The target is a YlxR family protein from Bacillota, with this sequence: MKAKREVKRMCVGCGEMFDKRELIRVVKSPEGEVSLDLTGKKNGRGAYVCNNPECLKKARKRKSIERAFSMKIEDAVYDKMEEEITNAKG

The starting binder is a nanobody of 116 residues: QVQLQESGGGLVQAGGSLRLSCVASGRSVDDLYMVWFRQAPGKERKFVAAILRRNPGYAESVKGRFTISRDNAKNTVHLQMNSLKPEDTAVYYCHSTDLDDGKPYWGKGTQVTVSS

In silico complex, binder last:
């Protein structure tokens, strides 16, 4: 197993620093689509949020993701992401 | 293929404590996004707590009373539930998302009943 350097990122909701692998990635695709990226494999620019609904709600209120991506994010996109974090439909 | 098995549910008086466990097999808990949900009869399944490696998160209704943790040696995630209230009565489900392929997995659930 190869040793890996820890990469820290800020949660855009609470503002605390975590190992990148401890956060859920929000991705802006090359086509401009914003979604959650649970595997970390989606192409695009990333912002990071804790794995709980409160941090995404804080980021939504503060517009932290919109600033990071320099774009407006529609309520429906936020609603879908909040459902995905809390989604039990499996 | 991931399998999840919950344990630790039961009947407890209000103000009491229970410790739930979810044992994972087939994958290390380091490679899983682990979540506890609960479902009261006739209600929607609701998020309770999650842990991603060392980063826990909680629903507001349980913050300060419940603690989620990992035991990597036993490949287990725990939910310590303190100061239990009748409204905590539900079936508690362990859920995981495999961080490599995104596939979801569910445990069978464990009943928690809090009497007044």
């Amino acid at each position: 197993m190869k040793a890996k350097r820890e990469v820290k990122r800020m949660c855009v909701g609470c503002g605390e620093m975590f190992d990148k692998r401890e956060l859920i990635r929000v991705v802006k695709s090359p086509e401009g689509e914003v979604s959650l990226d649970l595997t970390g494999k989606k192409n695009g620019r990333g912002a990071y949020v804790c794995n709980n609904p409160e941090c995404l709600k804080k980021a939504r209120k503060r517009k932290s993701i919109e600033r990071a991506f320099s774009m407006k994010i529609e309520d429906a996109v936020y609603d879908k992401m909040e459902e995905e974090i809390t989604n039990a439909k499996g | 293929q991931v399998q999840l098995q919950e344990s630790g549910g039961g009947l407890v008086q209000a103000g009491g404590s229970l410790r739930l466990s979810c044992v994972a097999s087939g994958r290390s808990v380091d490679d899983l996004y682990m979540v506890w949900f609960r479902q009261a009869p006739g209600k929607e399944r609701k998020f309770v707590a999650a842990i991603l490696r060392r980063n826990p998160g909680y629903a507001e209704s349980v913050k300060g009373r419940f603690t989620i943790s990992r035991d990597n040696a036993k490949n287990t995630v725990h939910l310590q539930m303190n100061s239990l209230k009748p409204e905590d009565t539900a079936v508690y489900y362990c859920h995981s998302t495999d961080l490599d392929d995104g596939k979801p997995y569910w445990g069978k659930g464990t009943q928690v009943t809090v009497s007044s």

The site of interest draws on several stretches of the target. Phe18, Arg21, Glu22, Leu23 and Ile24 mix charged and hydrophobic side chains. Leu38 lies in one loop, and Asn51 and Asn52 in another, while Ile85 ends a helix that leads into the tail from Thr86 to Gly90. Residues are numbered sequentially along each chain, without an antibody numbering scheme.

Every structure and outcome here comes from computation, and none from measurement. Each mutant is built from and compared with the best design so far, called the working design. At first this is the starting nanobody, which cannot be placed on the target with confidence.

## Mutant 1: positions 52 and 57

With phenylalanine in place of Leu52 and serine in place of Gly57, both in CDR2, the nanobody is predicted to bind more weakly. Neither it nor its parent has a reliable pose, so contacts cannot explain the difference. Both replacements are dropped.

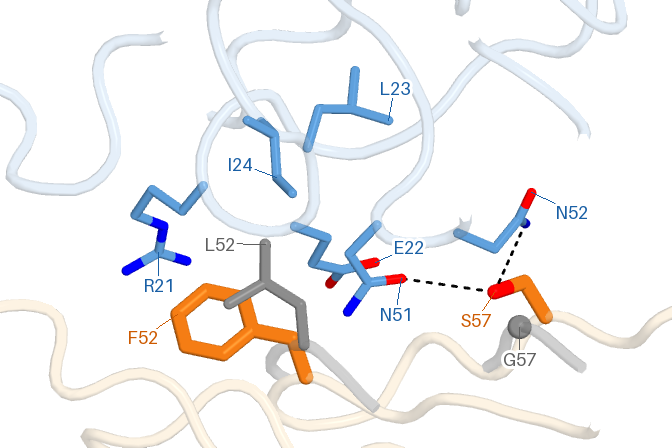
Phenylalanine in place of Leu52 and serine in place of Gly57, with old side chains gray, new ones orange, and target residues, including Glu22, Asn51 and Asn52, blue. Dashes in these pictures mark polar contacts in a single prediction; a bond that most other predictions lack is treated as absent in the text.

## Mutant 2: position 33

If arginine is put in place of Tyr33 in CDR1, the nanobody is expected to bind far better. A defined complex now emerges, in which Arg33 lies against target Ile24 and Asn51 and hydrogen-bonds to Asn51 and the backbone of Ile85. Arginine probably suits this spot because its long stem can cover nonpolar surface while its guanidinium group donates hydrogen bonds in several directions. This mutant becomes the working design.

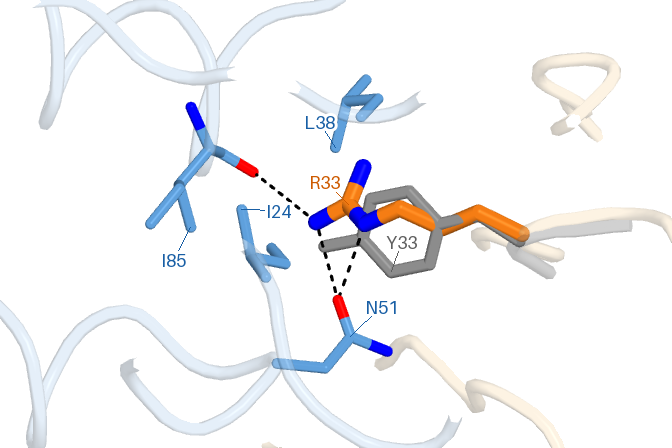
Arginine in place of Tyr33, with target Ile24, Leu38, Asn51 and Ile85.

## Mutant 3: position 52

In the mutant with methionine in place of Leu52, predicted binding is about as strong as in the working design. Leucine touches target Glu22, Leu23 and Asn51, and methionine trades the Leu23 contact for one with Ile24. The two hydrophobic side chains are similar in volume and seem to fill the space equally well. Leucine stays.

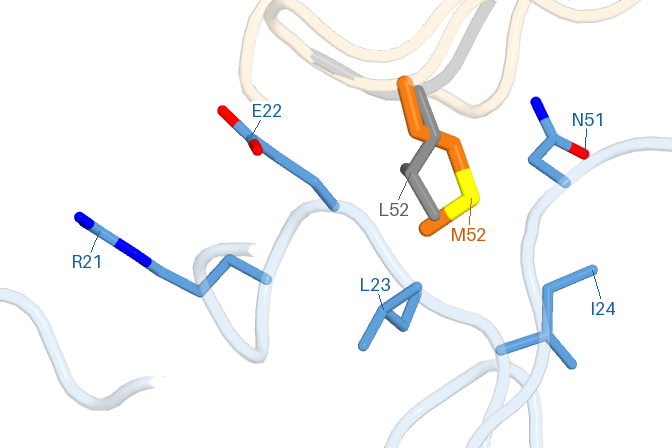
Methionine in place of Leu52, with target Arg21 to Ile24 and Asn51.

## Mutant 4: positions 52 and 104

All told, methionine in place of Leu52 and alanine in place of Pro104 leave predicted binding about the same. Met52 again meets target Glu22, Ile24 and Asn51. In CDR3, proline rests on the target's terminal Gly90, whereas alanine finds no lasting partner, which suggests that this contact is worth little. Neither replacement is kept.

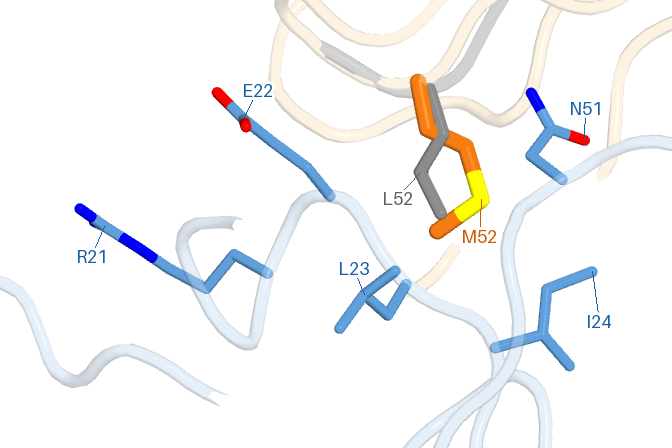
Methionine in place of Leu52 in this double mutant, with target Arg21 to Ile24 and Asn51.

## Mutant 5: positions 52 and 57

If the nanobody has methionine in place of Leu52 and serine in place of Gly57, it is expected to bind far worse. Met52 makes its familiar contacts. Gly57 only grazes target Asn51 and Asn52, while serine hydrogen-bonds to the Asn51 backbone and presses against Asn52. Target Gly90 also changes partners, from binder Pro104 to Trp106. These contacts do not account for so large a loss. Since methionine alone is neutral, suspicion falls on serine or on the combination, and the pair is discarded.

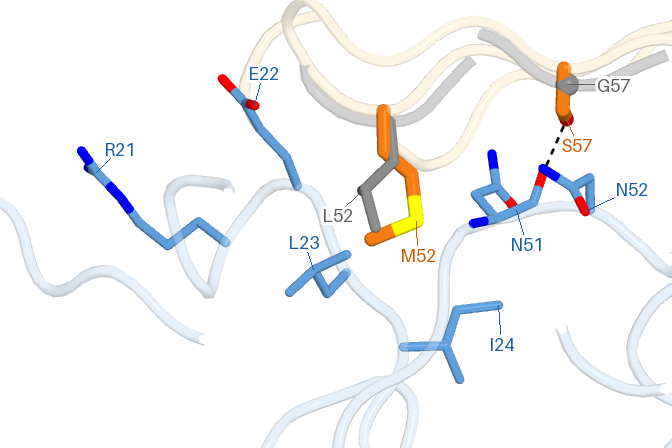
Methionine in place of Leu52 and serine in place of Gly57, with target Glu22, Ile24, Asn51 and Asn52.

## Mutant 6: position 55

With leucine in place of Asn55 in CDR2, modelled binding is weaker than in the working design. Both side chains lie against target Phe18 and Glu22, but only asparagine can hydrogen-bond to the Glu22 backbone. Binder Pro104 also leaves target Gly90. The hydrogen bond is the likelier cause, since covering a polar backbone group without offering it a partner tends to be costly. Asn55 is retained.

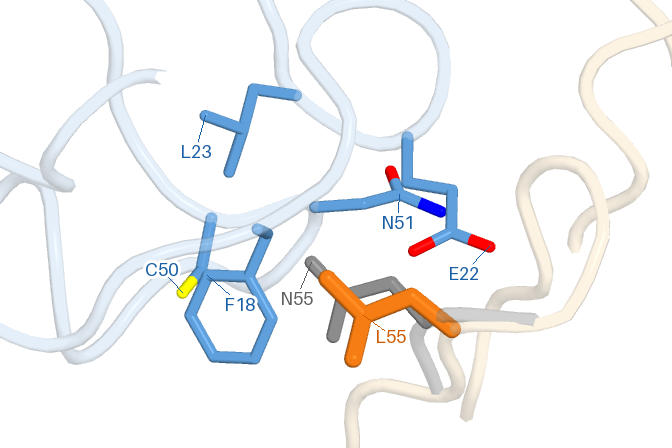
Leucine in place of Asn55, with target Phe18, Glu22, Leu23, Cys50 and Asn51.

## Mutant 7: positions 52 and 55

The mutant with threonine in place of Leu52 and serine in place of Asn55 is predicted to bind far more weakly. It no longer docks reliably. The original pair covers target Phe18, Glu22, Leu23 and Asn51, and the shorter side chains may fail to reach that surface or the Glu22 backbone. Their separate effects are unknown, and neither is adopted.

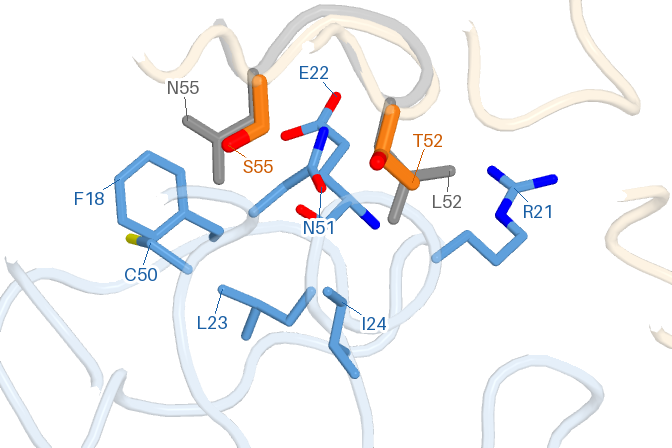
Threonine in place of Leu52 and serine in place of Asn55, laid onto the earlier design's pose beside target Phe18, Glu22, Leu23 and Asn51.

## Mutant 8: position 57

If serine alone is put in place of Gly57, the nanobody is expected to bind worse. Where glycine scarcely meets the target, serine hydrogen-bonds to Asn52 and the Asn51 backbone and packs against Asn52. Binder Pro104 again loses target Gly90. Extra hydrogen bonds thus need not improve a design. One possibility is that glycine allows a backbone shape or close approach that a side chain disturbs. The loss is smaller than in mutant 5, suggesting that the two replacements there interact. Glycine stays.

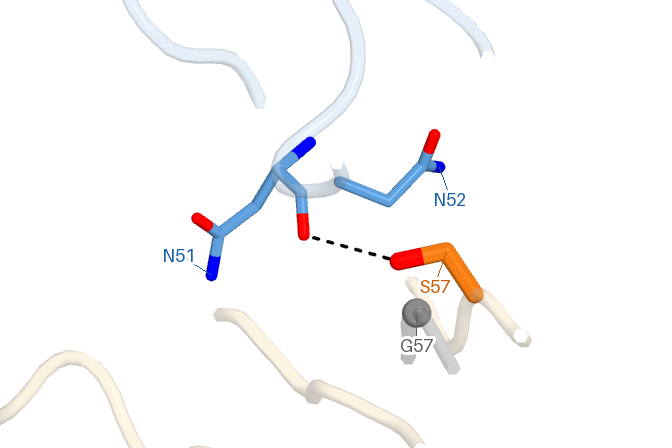
Serine in place of Gly57, with target Asn51 and Asn52.

## Mutant 9: position 52

In the mutant with phenylalanine in place of Leu52, computed binding is far weaker than in the working design. Leucine's fit against target Glu22, Leu23 and Asn51 gives way to an uncertain placement of the whole nanobody. A rigid aromatic ring is probably too bulky for this space, and the replacement is dropped.

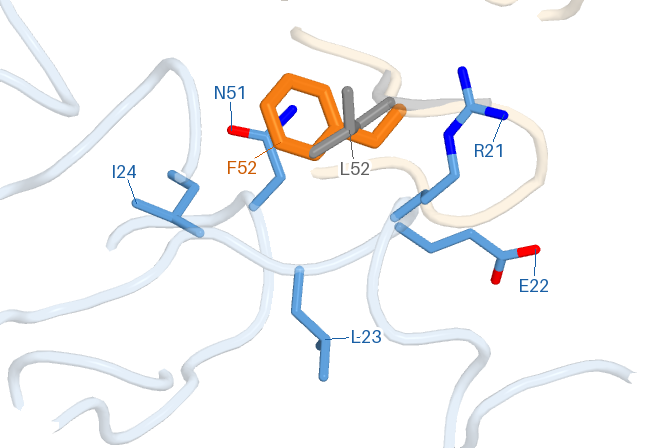
Phenylalanine in place of Leu52, with target Arg21 to Ile24 and Asn51.

## Mutant 10: positions 53 and 58

Taken together, tyrosine in place of Arg53 and arginine in place of Tyr58, both in CDR2, make little difference to predicted binding. Arg53 touches target Arg21 and Glu22, bringing two positive charges close. Tyrosine keeps both contacts, removes that repulsion and hydrogen-bonds to Arg21. The backbone of binder Asn55 also gains a hydrogen bond to target Asn51. At position 58, tyrosine brushes target Asn52 and Pro53, and arginine only Asn52. The apparent gains may be small, or offset by the second replacement. The working design stands.

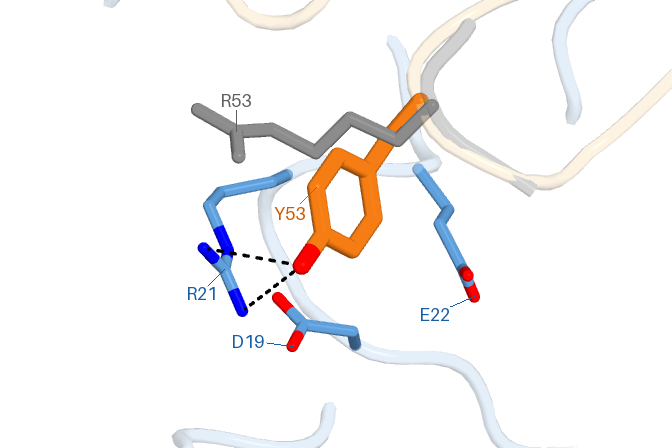
Tyrosine in place of Arg53, with target Asp19, Arg21 and Glu22.

## Mutant 11: position 52

If tyrosine stands in place of Leu52, the nanobody is expected to bind far worse. As with phenylalanine, no dependable pose remains. The added hydroxyl offers no rescue, which supports the inference that a ring fits poorly where leucine meets target Glu22, Leu23 and Asn51. The mutant is set aside.

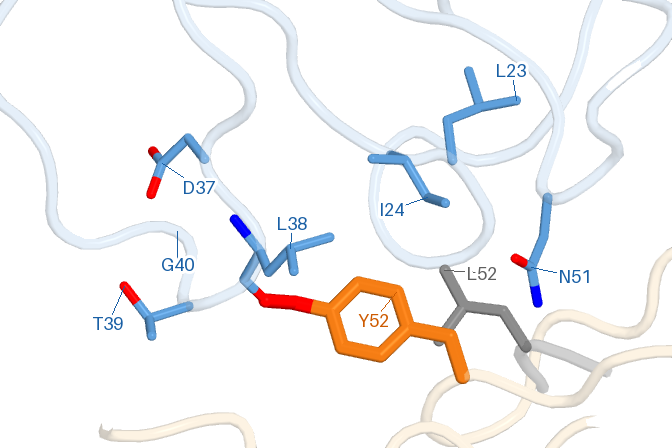
Tyrosine in place of Leu52, with target Leu23, Ile24, Asp37 to Gly40 and Asn51.

## Mutant 12: position 56

With tyrosine in place of Pro56 in CDR2, predicted binding is weaker than in the working design. Proline skims target Asn52, and tyrosine only skims Asn51 and Asn52. Neighbouring binder Asn55 gains contacts with target Cys50 and Asn51, including a hydrogen bond to the latter's backbone, while binder Pro104 loses target Gly90. The contacts give no clear explanation, although proline's rigidity may help to shape the loop. Proline is retained.

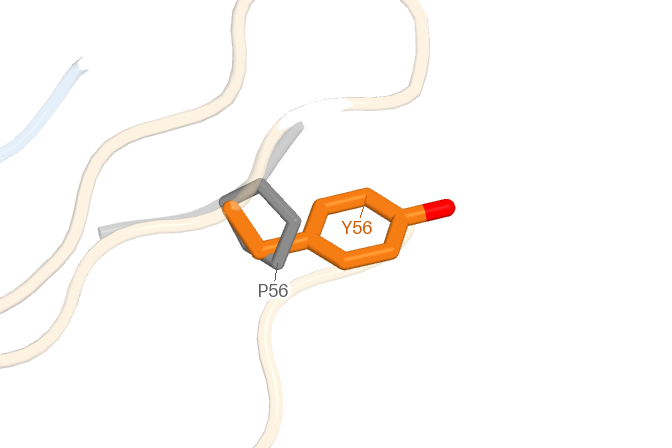
Tyrosine in place of Pro56, with no target residue near enough to be drawn.

## Mutant 13: positions 35 and 52

The mutant with phenylalanine in place of Val35 and methionine in place of Leu52 is predicted to bind far more strongly. Val35, in CDR1, makes no consistent contact, whereas phenylalanine reaches target Asn51 and Thr86. Met52 now touches target Ile24 as well as Glu22, Leu23 and Asn51.

The surrounding interface adjusts. Binder Phe47 moves from target Thr86 to Asn52, binder His95 hydrogen-bonds to the Thr86 backbone, and binder Phe37 leaves target Asn87. One like-charge pairing, binder Glu60 with target Glu54, gives way to another, binder Lys63 with target Lys58.

Because methionine alone is neutral in mutant 3, the gain probably comes from the ring filling space that valine leaves empty, though it may need methionine's help. Both replacements enter the working design.

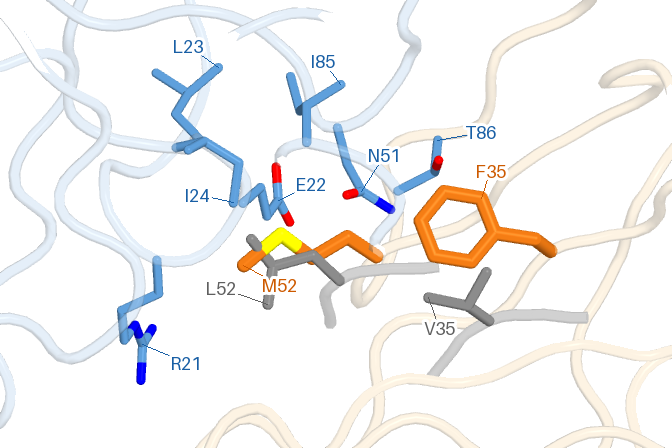
Phenylalanine in place of Val35 and methionine in place of Leu52, with target Arg21 to Ile24, Asn51, Ile85 and Thr86.

## Mutant 14: positions 52 and 53

If tyrosine is put in place of Met52 and asparagine in place of Arg53, the nanobody is expected to bind far worse. The old pair covers target Arg21 to Ile24 and Asn51, while the mutant cannot be placed with confidence. Mutant 11 suggests that tyrosine could suffice to cause this, but asparagine's share is unknown. Both are dropped.

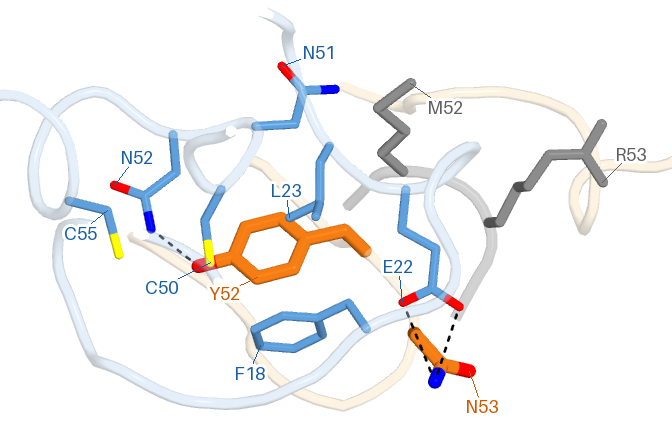
Tyrosine in place of Met52 and asparagine in place of Arg53, with target Phe18, Glu22, Leu23 and Cys50 to Asn52.

## Mutant 15: position 99

In the mutant with asparagine in place of Leu99 in CDR3, modelled binding is stronger than in the working design. Leucine hardly reaches target Leu38, whereas asparagine settles against it and hydrogen-bonds to its backbone. Even a hydrophobic target residue offers polar main-chain atoms, and an amide seems better able to use this spot. Binder Thr97 also gains packing and a hydrogen bond with target Asn87, and binder Arg54 forms a salt bridge with target Glu22. Asn99 joins the working design.

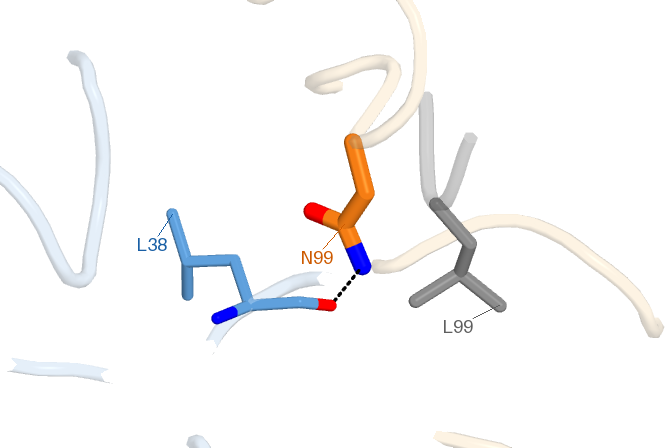
Asparagine in place of Leu99 beside target Leu38, with the old binder laid onto the new pose.

## Mutant 16: positions 33 and 102

With isoleucine in place of Arg33 and serine in place of Gly102, the nanobody is predicted to bind far more weakly. Its pose becomes uncertain. Isoleucine cannot supply arginine's hydrogen bonds to target Asn51 and Ile85, and serine may disturb CDR3 where the Gly102 backbone bonds to target Asn87. Either could be responsible, and neither is kept.

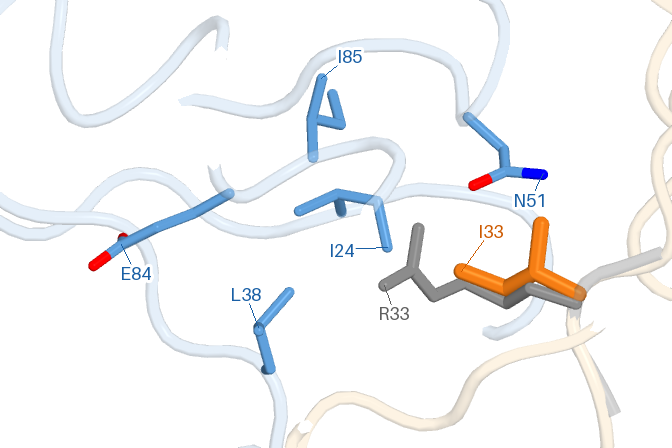
Isoleucine in place of Arg33, laid onto the earlier design's pose beside target Ile24, Leu38, Asn51, Glu84 and Ile85.

## Mutant 17: positions 58 and 102

If asparagine is put in place of both Tyr58 and Gly102, the nanobody is expected to bind far worse. Again no trustworthy complex emerges. Tyr58 only brushes target Asn52 and Glu54, whereas Gly102 has its backbone hydrogen bond to target Asn87. Loss of this glycine is shared with mutant 16, making it a plausible cause, though neither mutant isolates it. The working design is unchanged.

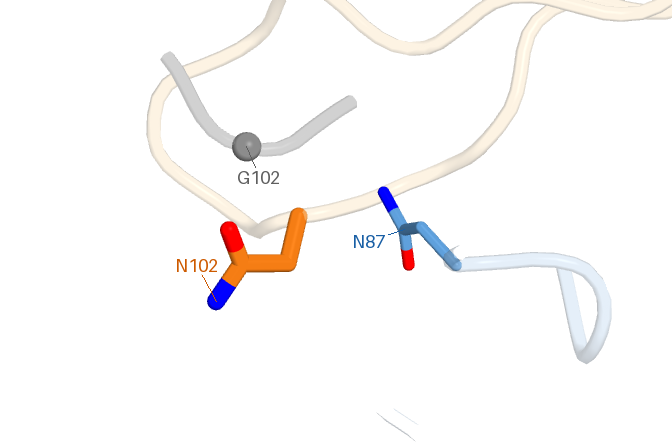
Asparagine in place of Gly102, laid onto the earlier design's pose beside target Asn87.

## Mutant 18: position 33

With lysine in place of Arg33, computed binding is far weaker than in the working design. Lysine preserves the charge and the packing against target Ile24 and Asn51, but hydrogen-bonds to the Leu38 backbone instead of to Asn51 and Ile85. Binder Thr97 also loses its hold on target Asn87, and binder Asn99 its hydrogen bond to Leu38. The position appears to need the broad guanidinium group, which can bridge separate target segments. Arginine stays.

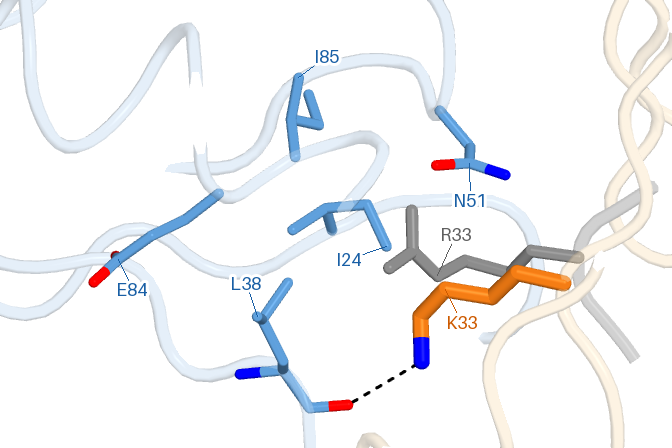
Lysine in place of Arg33, with target Ile24, Leu38, Asn51, Glu84 and Ile85.

## Mutant 19: position 52

All told, the mutant with isoleucine in place of Met52 is predicted to bind more weakly. Isoleucine keeps the contacts with target Glu22 and Asn51 but loses Leu23 and Ile24. Its branch next to the backbone probably limits how it can extend into the space that methionine and leucine occupy. Methionine is retained.

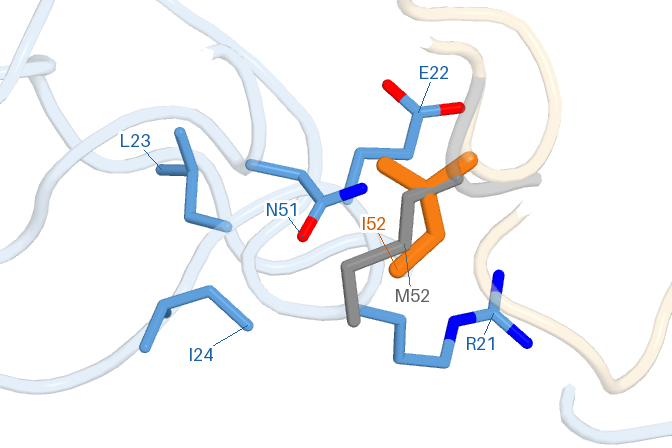
Isoleucine in place of Met52, with target Arg21 to Ile24 and Asn51.

## The final design

The best design is mutant 15, which carries Arg33, Phe35, Met52 and Asn99. It has a confidently modelled interface and is predicted to bind far better than the starting nanobody.

Its sequence is: QVQLQESGGGLVQAGGSLRLSCVASGRSVDDLRMFWFRQAPGKERKFVAAIMRRNPGYAESVKGRFTISRDNAKNTVHLQMNSLKPEDTAVYYCHSTDNDDGKPYWGKGTQVTVSS

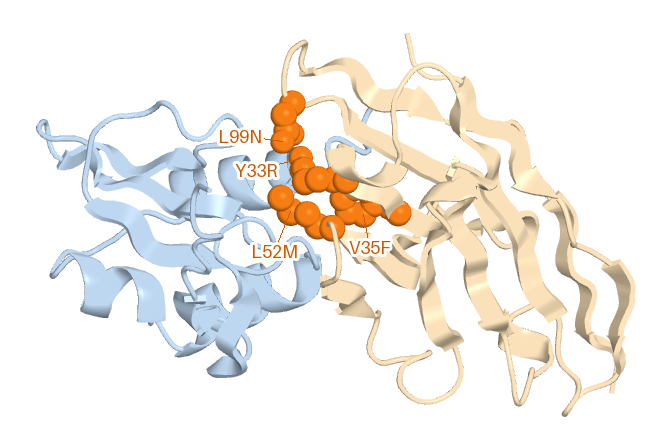
The whole final complex, with the target pale blue, the binder pale orange, and side chains that differ from the start as orange spheres.

The predictions favor a binder that gathers positions 33, 35 and 52 around target Asn51. Arginine at 33 links that residue to the Ile85 backbone, and phenylalanine at 35 spans Asn51 and Thr86. Position 52 calls for methionine or leucine against the target stretch from Glu22 to Ile24, with methionine the one modelled alongside Phe35. Around this core, asparagines at binder positions 55 and 99 are favored, apparently for their hydrogen bonds to the target backbone at Glu22 and Leu38. Binder His95, Thr97 and Gly102 hydrogen-bond to the target's tail, while framework Phe37 and Trp106 pack against it.

The predictions argue against lysine at 33, aromatic or beta-branched side chains at 52, and leucine at 55. They favor keeping Pro56, Gly57 and, less certainly, Gly102, perhaps for the loop shapes these allow. Positions 53, 58 and 104 appear more tolerant in the combinations that leave the core and the glycines intact. Above all, this target seems to want close packing around Asn51, with polar groups placed to meet its exposed backbone.